The target, a BLUF domain-containing protein from Comamonadaceae, offers the binder a surface with a greasy floor and a charged rim. Phenylalanine and leucine side chains on its strands form the floor, an exposed helix supplies small residues and arginines along one side, and loops rich in aspartate close off the other. BLUF domains are known as blue-light sensors that hold a flavin. The binder is a 92-residue minibinder, a small helical protein. Everything below, structures and outcomes alike, is computed; no experiment has yet tested any of it.

Target sequence: MSSPALECFFYHSVLADGQDAGCVSDIIRTARRFNAEHDITGVLVFDGEHFCQYLEGPAGPLGQLIGRLMMDPRHQGFMPLIHQPLQSPRRYAGWSMAFALLDDSAVLAPLLERDADTALGYLEEIQCKLDMA
Starting binder sequence: SRRRERRRWERRKPELRERYDELAEQFAEILRRAGGRLPMPKGVPDIFEDVEALFEAKEGADFEEVEQDADTKLRLLLMEARKLEREVDKLQ

Structure prediction before any mutation:
Amino acid sequence: MSSPALECFFYHSVLADGQDAGCVSDIIRTARRFNAEHDITGVLVFDGEHFCQYLEGPAGPLGQLIGRLMMDPRHQGFMPLIHQPLQSPRRYAGWSMAFALLDDSAVLAPLLERDADTALGYLEEIQCKLDMA
Amino acid sequence: SRRRERRRWERRKPELRERYDELAEQFAEILRRAGGRLPMPKGVPDIFEDVEALFEAKEGADFEEVEQDADTKLRLLLMEARKLEREVDKLQ
Repeated sequence: MSSPALECFFYHSVLADGQDAGCVSDIIRTARRFNAEHDITGVLVFDGEHFCQYLEGPAGPLGQLIGRLMMDPRHQGFMPLIHQPLQSPRRYAGWSMAFALLDDSAVLAPLLERDADTALGYLEEIQCKLDMA
Repeated sequence: SRRRERRRWERRKPELRERYDELAEQFAEILRRAGGRLPMPKGVPDIFEDVEALFEAKEGADFEEVEQDADTKLRLLLMEARKLEREVDKLQ
């Protein structure tokens, strides 16, 4: 029996007007539950205003999650950059969702301006700066 | 096992309580410096309340999730404290 097809997805967005840190906490808890149930791994990065998120997992559940992310009113400016077959081992194996919080938006700003071709490379470059939990 | 997770939670809880207490003191001092000119940020009291509830988690809880949720919430509180402090500094 072959393994299910795996994909990766990367996007950035902005916390919606009127939302606060409490909704971010709820997003993370709910995402960890869904991801663990569906063999999805990844990282969510938040700097107080901006999100970026890299996800990897089976195409079916990942597609469901992407649809929910697109419709979630708690963020805006949803900009998908990467959605493709996973062509290497998982980057975040063991992390149903790592959470990294940045005090300095200068770290995220170059990522928000990159195109799909360079976005993952930049994430790898800053990975050592991410205090993931 | 959930028993193993509970024992881990009980070892971690004192450190997390210390972080909670330090954050509460930090917010109080920042707001004192603001002299009533800035409110407690929206959502912050609810997050403190949620962490208090997590500290009271009982037998049968998913303690790995409890620990992760408590840590996440405390990190978000720290971000909010730093943001508030920067706003207070601008009042100088």

The starting binder lays its third helix across this surface. Its L76 and M79 cover the target's F46 and L101, and L76 also reaches F99. Around them, the binder's D69 pairs with the target's R29, its R75 with D131 and its R82 with D103. On the second helix, the binder's I47 rests against the target's A21 and G22. This is the first current lead.

The first design combines K to L at position 42, I to V at position 47 and R to Y at position 75. In the lead, K42 hydrogen-bonds to the backbone of the target's G18, I47 covers A21 and G22, and R75 forms a salt bridge with D131. Checked in silico, the trio looks like a severe binder downgrade, and the lead stays. The variant's interface is not modelled confidently, so no new contacts can be read. Two of the replacements remove a positive charge, a plausible cost beside aspartates, but the three effects cannot be separated.

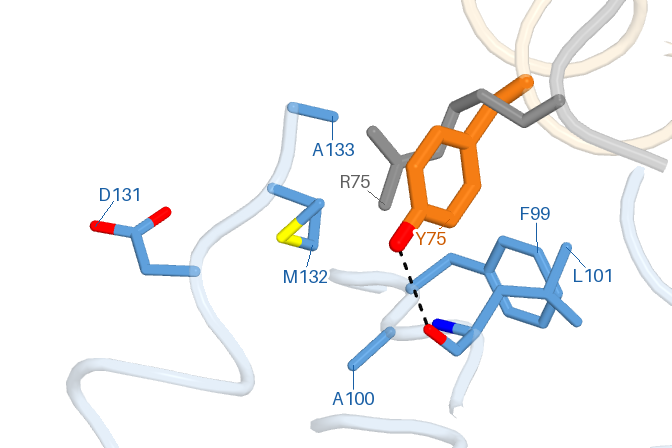
Replacement of R by Y at position 75, with the old side chain in gray, the new one in orange and the target's residues, including F99, L101, D131 and A133, in blue. Each close-up shows one of several predicted models, with close polar atoms joined by dashes; the text counts only contacts that most of the models share.

The next design places E at positions 68 and 72, replacing Q and T. Q68 only grazes the target's R32, while T72 hydrogen-bonds to R32 and sits against I28 and F99. It seems that this pair, placed in the current lead, is strongly unfavorable to predicted binding, so it is dropped. Its binding pose is uncertain. Glutamate might be expected to welcome a nearby arginine; perhaps T72's place against I28 and F99 suits a charge poorly.

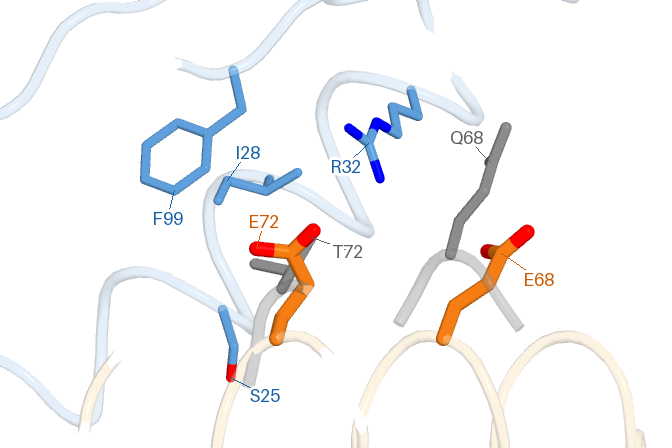
Replacements of T by E at position 72 and Q by E at position 68, near the target's S25, I28, R32 and F99.

A single replacement follows: M to P at position 79, in the middle of the third helix, where the methionine covers the target's F46, G48 and L101. Per the model, M79P probably lowers affinity for the target, and the lead is unchanged. The pose is again unreliable. Proline disrupts helices and is smaller than methionine, so both the helix and its greasy contact probably suffer.

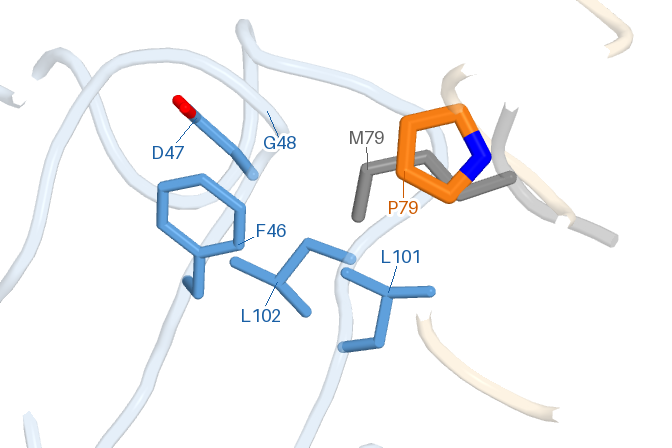
Replacement of M by P at position 79, near the target's F46, D47, G48, L101 and L102.

Two lysines come next, E to K at position 65 and L to K at position 76. E65 forms a salt bridge with the target's R33, and L76 is surrounded by V24, S25, F46, F99 and L101. Of the two, the better predicted binder is the current lead, by a wide margin. No dependable contacts emerge for the variant. The likeliest reason is a charge set among greasy side chains at position 76, though the reversed charge at position 65 may contribute.

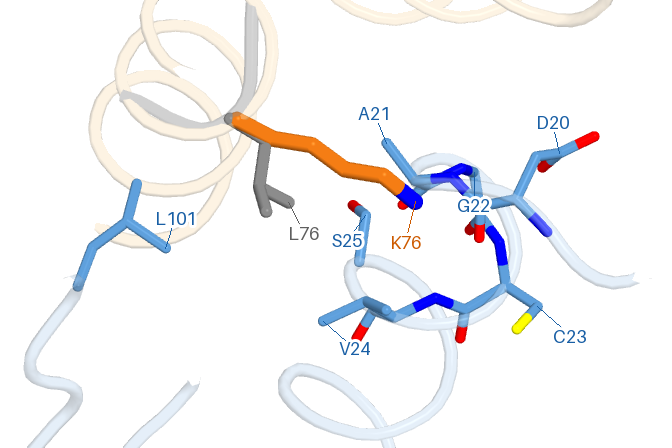
Replacement of L by K at position 76, with the variant laid onto the earlier design's pose, near the target's A21, V24, S25 and L101.

Another design joins D to R at position 69, L to D at position 76 and E to Y at position 80. D69 pairs with the target's R29, L76 fills the same greasy site as before, and E80 lies against A21. Once the three are made, the interaction with the target is predicted to be badly undermined, and the lead stands. The variant's placement is unclear. Arginine facing R29 and aspartate among greasy residues both look costly, but neither can be blamed alone.

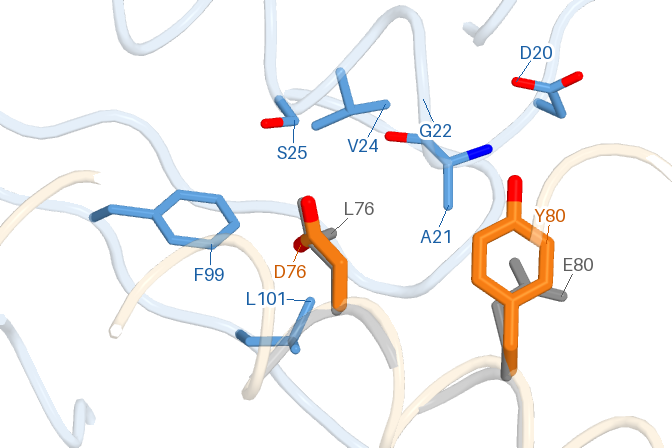
Replacements of L by D at position 76 and E by Y at position 80, with the variant laid onto the earlier design's pose, near the target's A21, V24, S25, F99 and L101.

R to W at position 82 is examined by itself. The arginine packs against the target's D103 and forms a salt bridge with it. Regarding the target, the R82W variant is predicted to be about as good a binder as the current lead, which is kept. The tryptophan only grazes D103, while elsewhere the binder's K42 gains contact with D20 and its E65 with R33. Those gains may offset the lost salt bridge.

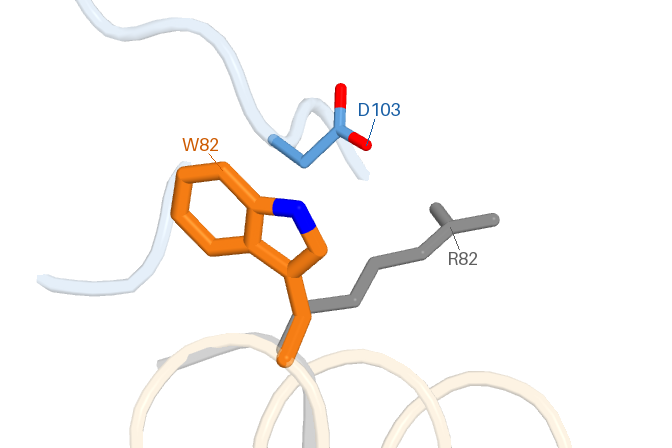
Replacement of R by W at position 82, beside the target's D103.

The following design pairs Q to M at position 68 with L to P at position 76. Q68 has only its slight touch on the target's R32, whereas L76 sits deep in the greasy patch. Checked in silico, the pair looks like a binder downgrade, and a large one, so neither replacement is carried forward. The contacts cannot be read with confidence. Proline within the third helix is the likelier culprit, since it disturbs helical structure.

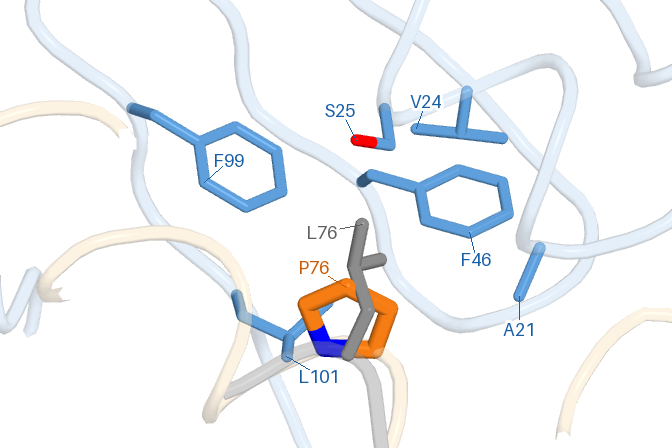
Replacement of L by P at position 76, with the variant laid onto the earlier design's pose, near the target's A21, V24, F46, F99 and L101.

Three polar replacements are then combined: Q to H at position 68, M to Q at position 79 and K to R at position 83. M79 covers the target's F46, G48 and L101; Q68 and K83 make only light contact, with R32 and G48. It seems that the trio, placed in the current lead, is highly unfavorable to predicted binding, and the lead remains. No trustworthy pose results. Glutamine's polarity may suit the greasy surface less well than methionine does, but the design does not isolate it.

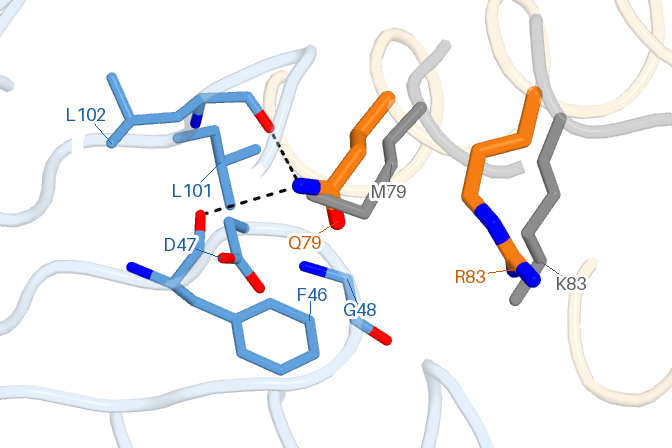
Replacements of M by Q at position 79 and K by R at position 83, near the target's F46, D47, G48, L101 and L102.

Next come K to R at position 42 and F to M at position 48. K42 hydrogen-bonds to the backbone of the target's G18; F48 has no steady contact with the target. Per the model, the pair probably boosts affinity for the target, and it becomes the current lead. R42 keeps the hydrogen bond and also packs against G18. The larger arginine may explain part of the gain, though the contribution of M48 is unknown.

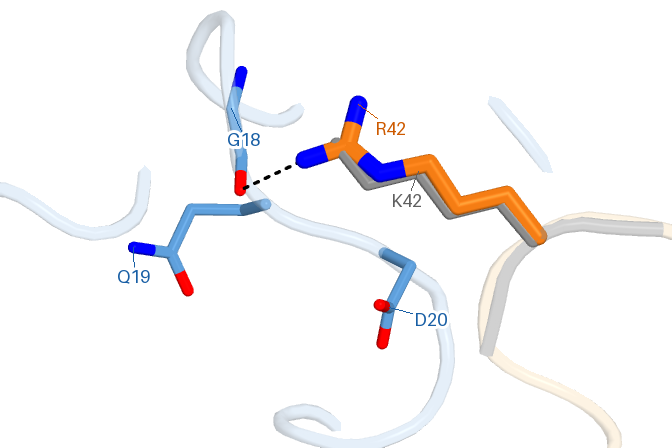
Replacement of K by R at position 42, with the old binder laid onto the new pose, near the target's G18, Q19 and D20.

On this lead, R to Q at position 75 is joined by K to M at position 83. R75 forms a salt bridge with the target's D131 and packs on A133, while K83 brushes G48. Of the two, the better predicted binder is the current lead, which is retained. Q75 only skims L101 and A133, and M83 finds no steady contact. Losing positive charge beside D131 is a reasonable explanation, with the change at position 83 a possible second cause.

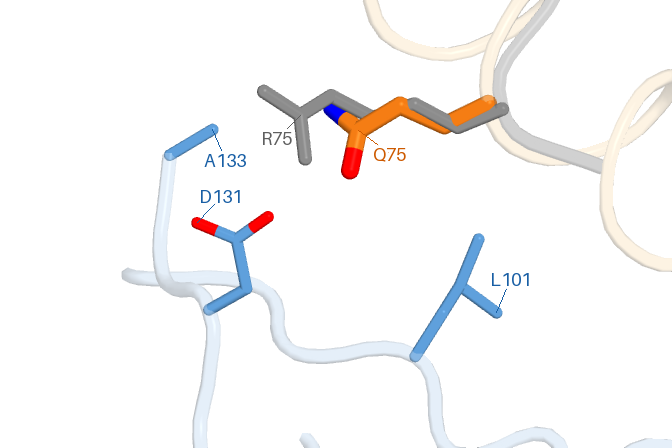
Replacement of R by Q at position 75, near the target's L101, D131 and A133.

L to V at position 76 now stands alone. The leucine packs against the target's V24, S25, F46 and L101. Once the replacement is made, the interaction with the target is predicted to be strengthened, and V76 enters the lead. Valine touches fewer residues, A21 and L101, but the binder's K83 gains a hydrogen bond to the backbone of D47 and contact with D103, and R42 gains one to the backbone of Q19. The smaller side chain may let the neighbors settle closer.

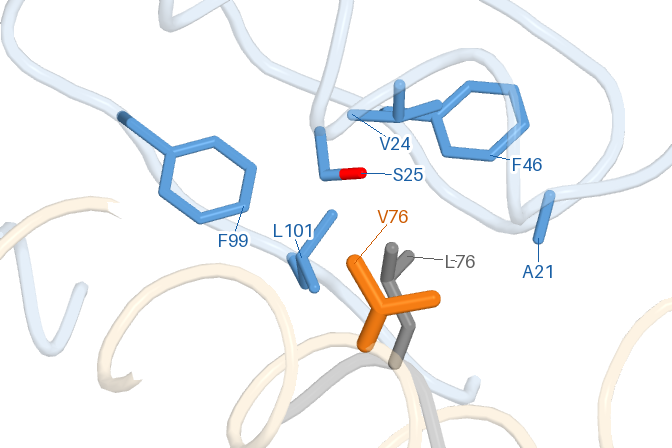
Replacement of L by V at position 76, near the target's A21, V24, S25, F46, F99 and L101.

The next design has R to V at position 75 and R to H at position 86. R75 forms a salt bridge with the target's D131 and packs on F99 and A133; R86 pairs with D103, hydrogen-bonds to its backbone and packs on D104. Regarding the target, this variant is predicted to be a much worse binder than the current lead, which stays. V75 meets only L101, and H86 has no steady contact. The shared loss of salt bridges to aspartates is the probable cause.

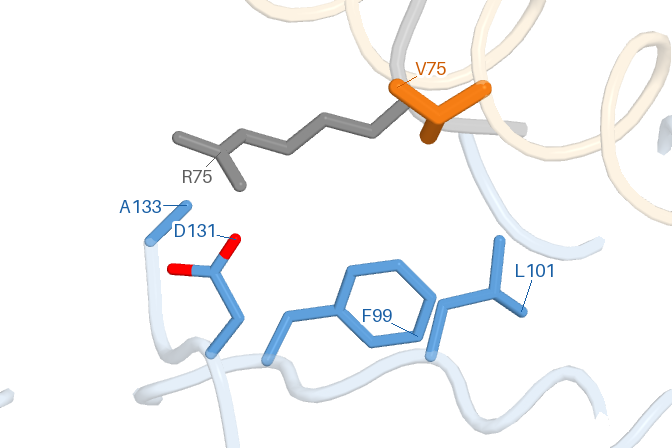
Replacement of R by V at position 75, near the target's F99, L101, D131 and A133.

L to Q at position 54, E to L at position 80 and R to K at position 82 arrive together. L54 has no steady contact, E80 packs on the target's A21, and R82 packs on D103. Checked in silico, the trio looks like a binder upgrade and becomes the current lead. K82 pairs with D103, but L80 scarcely meets A21, and several neighboring contacts fade. The contacts do not settle which replacement helps.

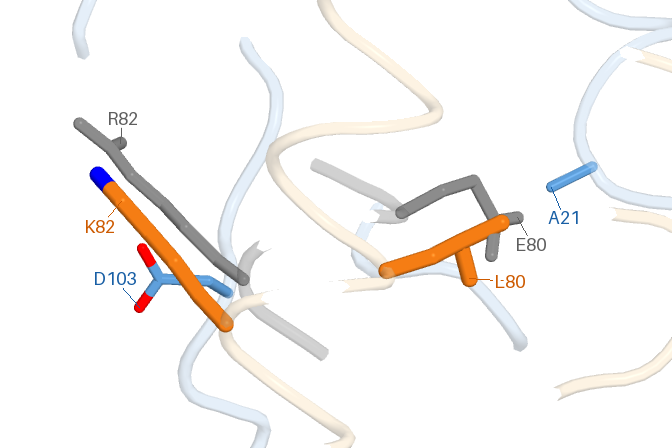
Replacements of R by K at position 82 and E by L at position 80, near the target's A21 and D103.

M to R at position 79 is then combined with K to Y at position 82. M79 covers the target's F46, D47, G48 and D103, while K82 packs on D103 and pairs with it. It seems that the two, placed in the current lead, are markedly unfavorable to predicted binding, and they are set aside. The pose is not dependable. Charge at position 79, over F46, is a likely problem.

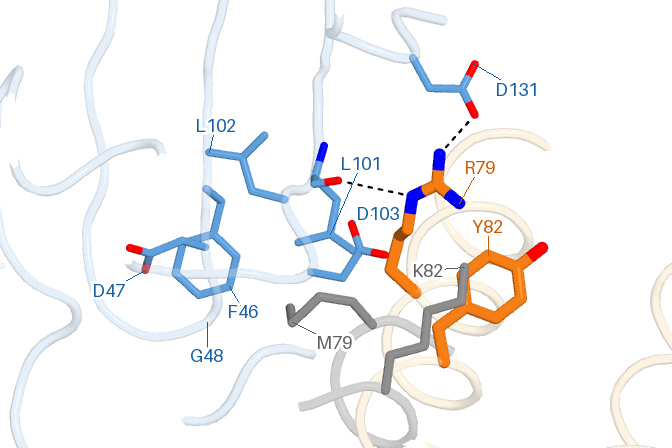
Replacements of M by R at position 79 and K by Y at position 82, near the target's F46, D47, G48, L101 and D103.

Another trio brings I to H at position 47, E to I at position 65 and L to Q at position 80. I47 packs on the target's D20 and G22, E65 forms salt bridges with R29 and R33, and L80 lightly touches A21. Per the model, the trio probably lowers affinity for the target substantially, so the lead holds. H47 and Q80 find no steady contact, and I65 keeps only its packing on R29. Loss of the greasy I47 contact may matter most, but this is not isolated.

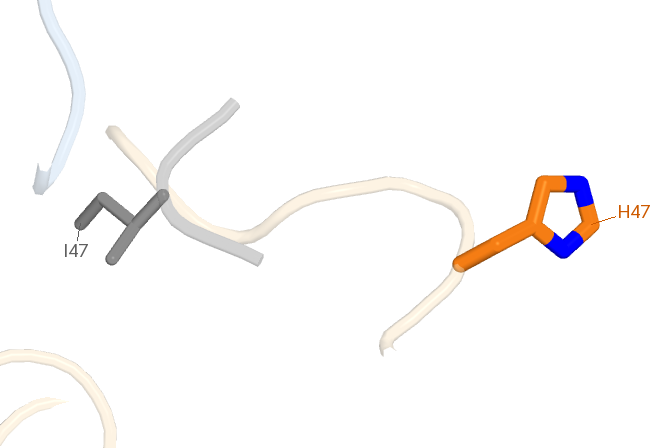
Replacement of I by H at position 47, with the old binder laid onto the new pose and no target residue close enough to be drawn.

V to L at position 76 restores the original residue in the newer background, where V76 packs on the target's A21 and L101. Of the two, the better predicted binder is neither, and the lead keeps its valine. L76 reaches V24, F46 and L101, and the binder's R75 regains its salt bridge with D131, while E65 loses one with R29 and D69 its hydrogen bond to S25. Gains and losses seem to cancel.

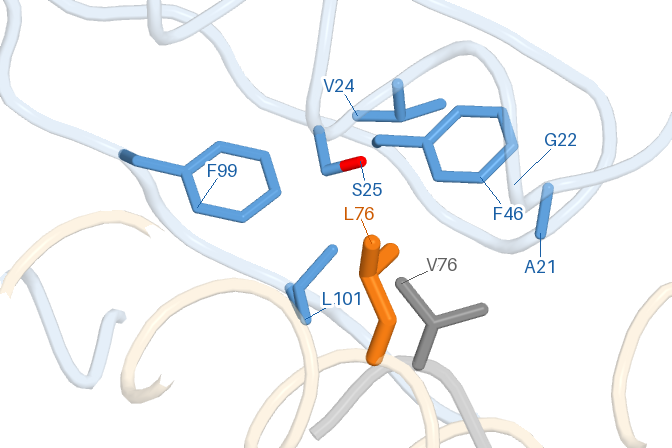
Replacement of V by L at position 76, near the target's A21, V24, S25, F46, F99 and L101.

E to R at position 52 is paired with E to P at position 65. E52 has no steady contact, whereas E65 packs on the target's R29 and forms salt bridges with R29 and R33. Once both are made, the interaction with the target is predicted to be strengthened, and they join the lead. Neither R52 nor P65 touches the target steadily, so the contacts do not explain the gain.

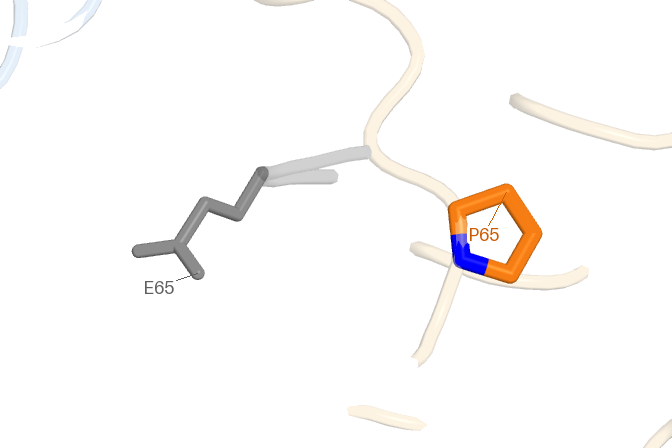
Replacement of E by P at position 65, with the old binder laid onto the new pose and no target residue close enough to be drawn.

This last lead is the best design overall, predicted to bind far better than the starting one. It carries R42, M48, R52, Q54, P65, V76, L80 and K82.

Best binder sequence: SRRRERRRWERRKPELRERYDELAEQFAEILRRAGGRLPMPRGVPDIMEDVRAQFEAKEGADFEPVEQDADTKLRVLLMLAKKLEREVDKLQ

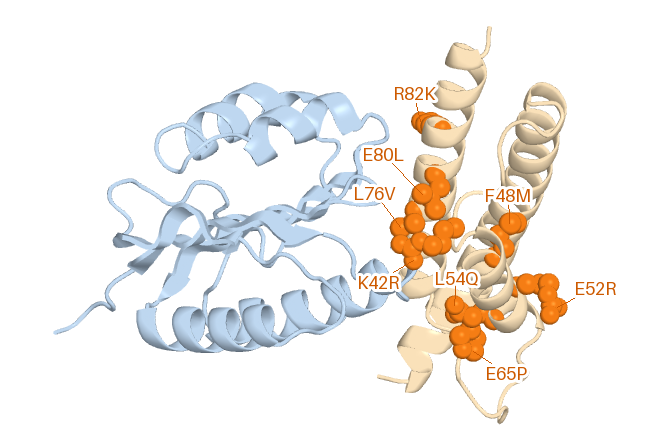
The whole complex, with the target in pale blue, the binder in pale orange and the side chains that differ from the start as orange spheres.

What this target wants, as far as the predictions show, is a third helix with a greasy center and basic residues toward the aspartate loops. At position 76 they favor a modest greasy side chain: valine surpasses leucine in one background and equals it in another, while lysine, aspartate and proline all appear in designs that fare much worse, though never alone. At position 79 they favor methionine, over the target's F46 and L101. Proline there is unfavorable by itself; glutamine and arginine are implicated only in company.

Around that center, K83 and R86 serve the target's D47 and D103, and R75 is best left alone, since every design that replaces it loses ground, even though its contacts come and go. Position 82 is more forgiving: tryptophan costs little, and lysine sits in a favorable trio. On the other flank, a basic residue at position 42 can reach the backbone of G18 or Q19, and isoleucine at position 47 suits A21 and G22. D69, T72 and K73 gather around S25; changes at the first two occur only in losing combinations, and K73 is never varied.

The predictions advise against charge or proline in the greasy center, and against giving up the basic residues that face aspartates at positions 75 and 86. They also caution against counting salt bridges: the one at position 65 disappears in the best design, at no visible cost.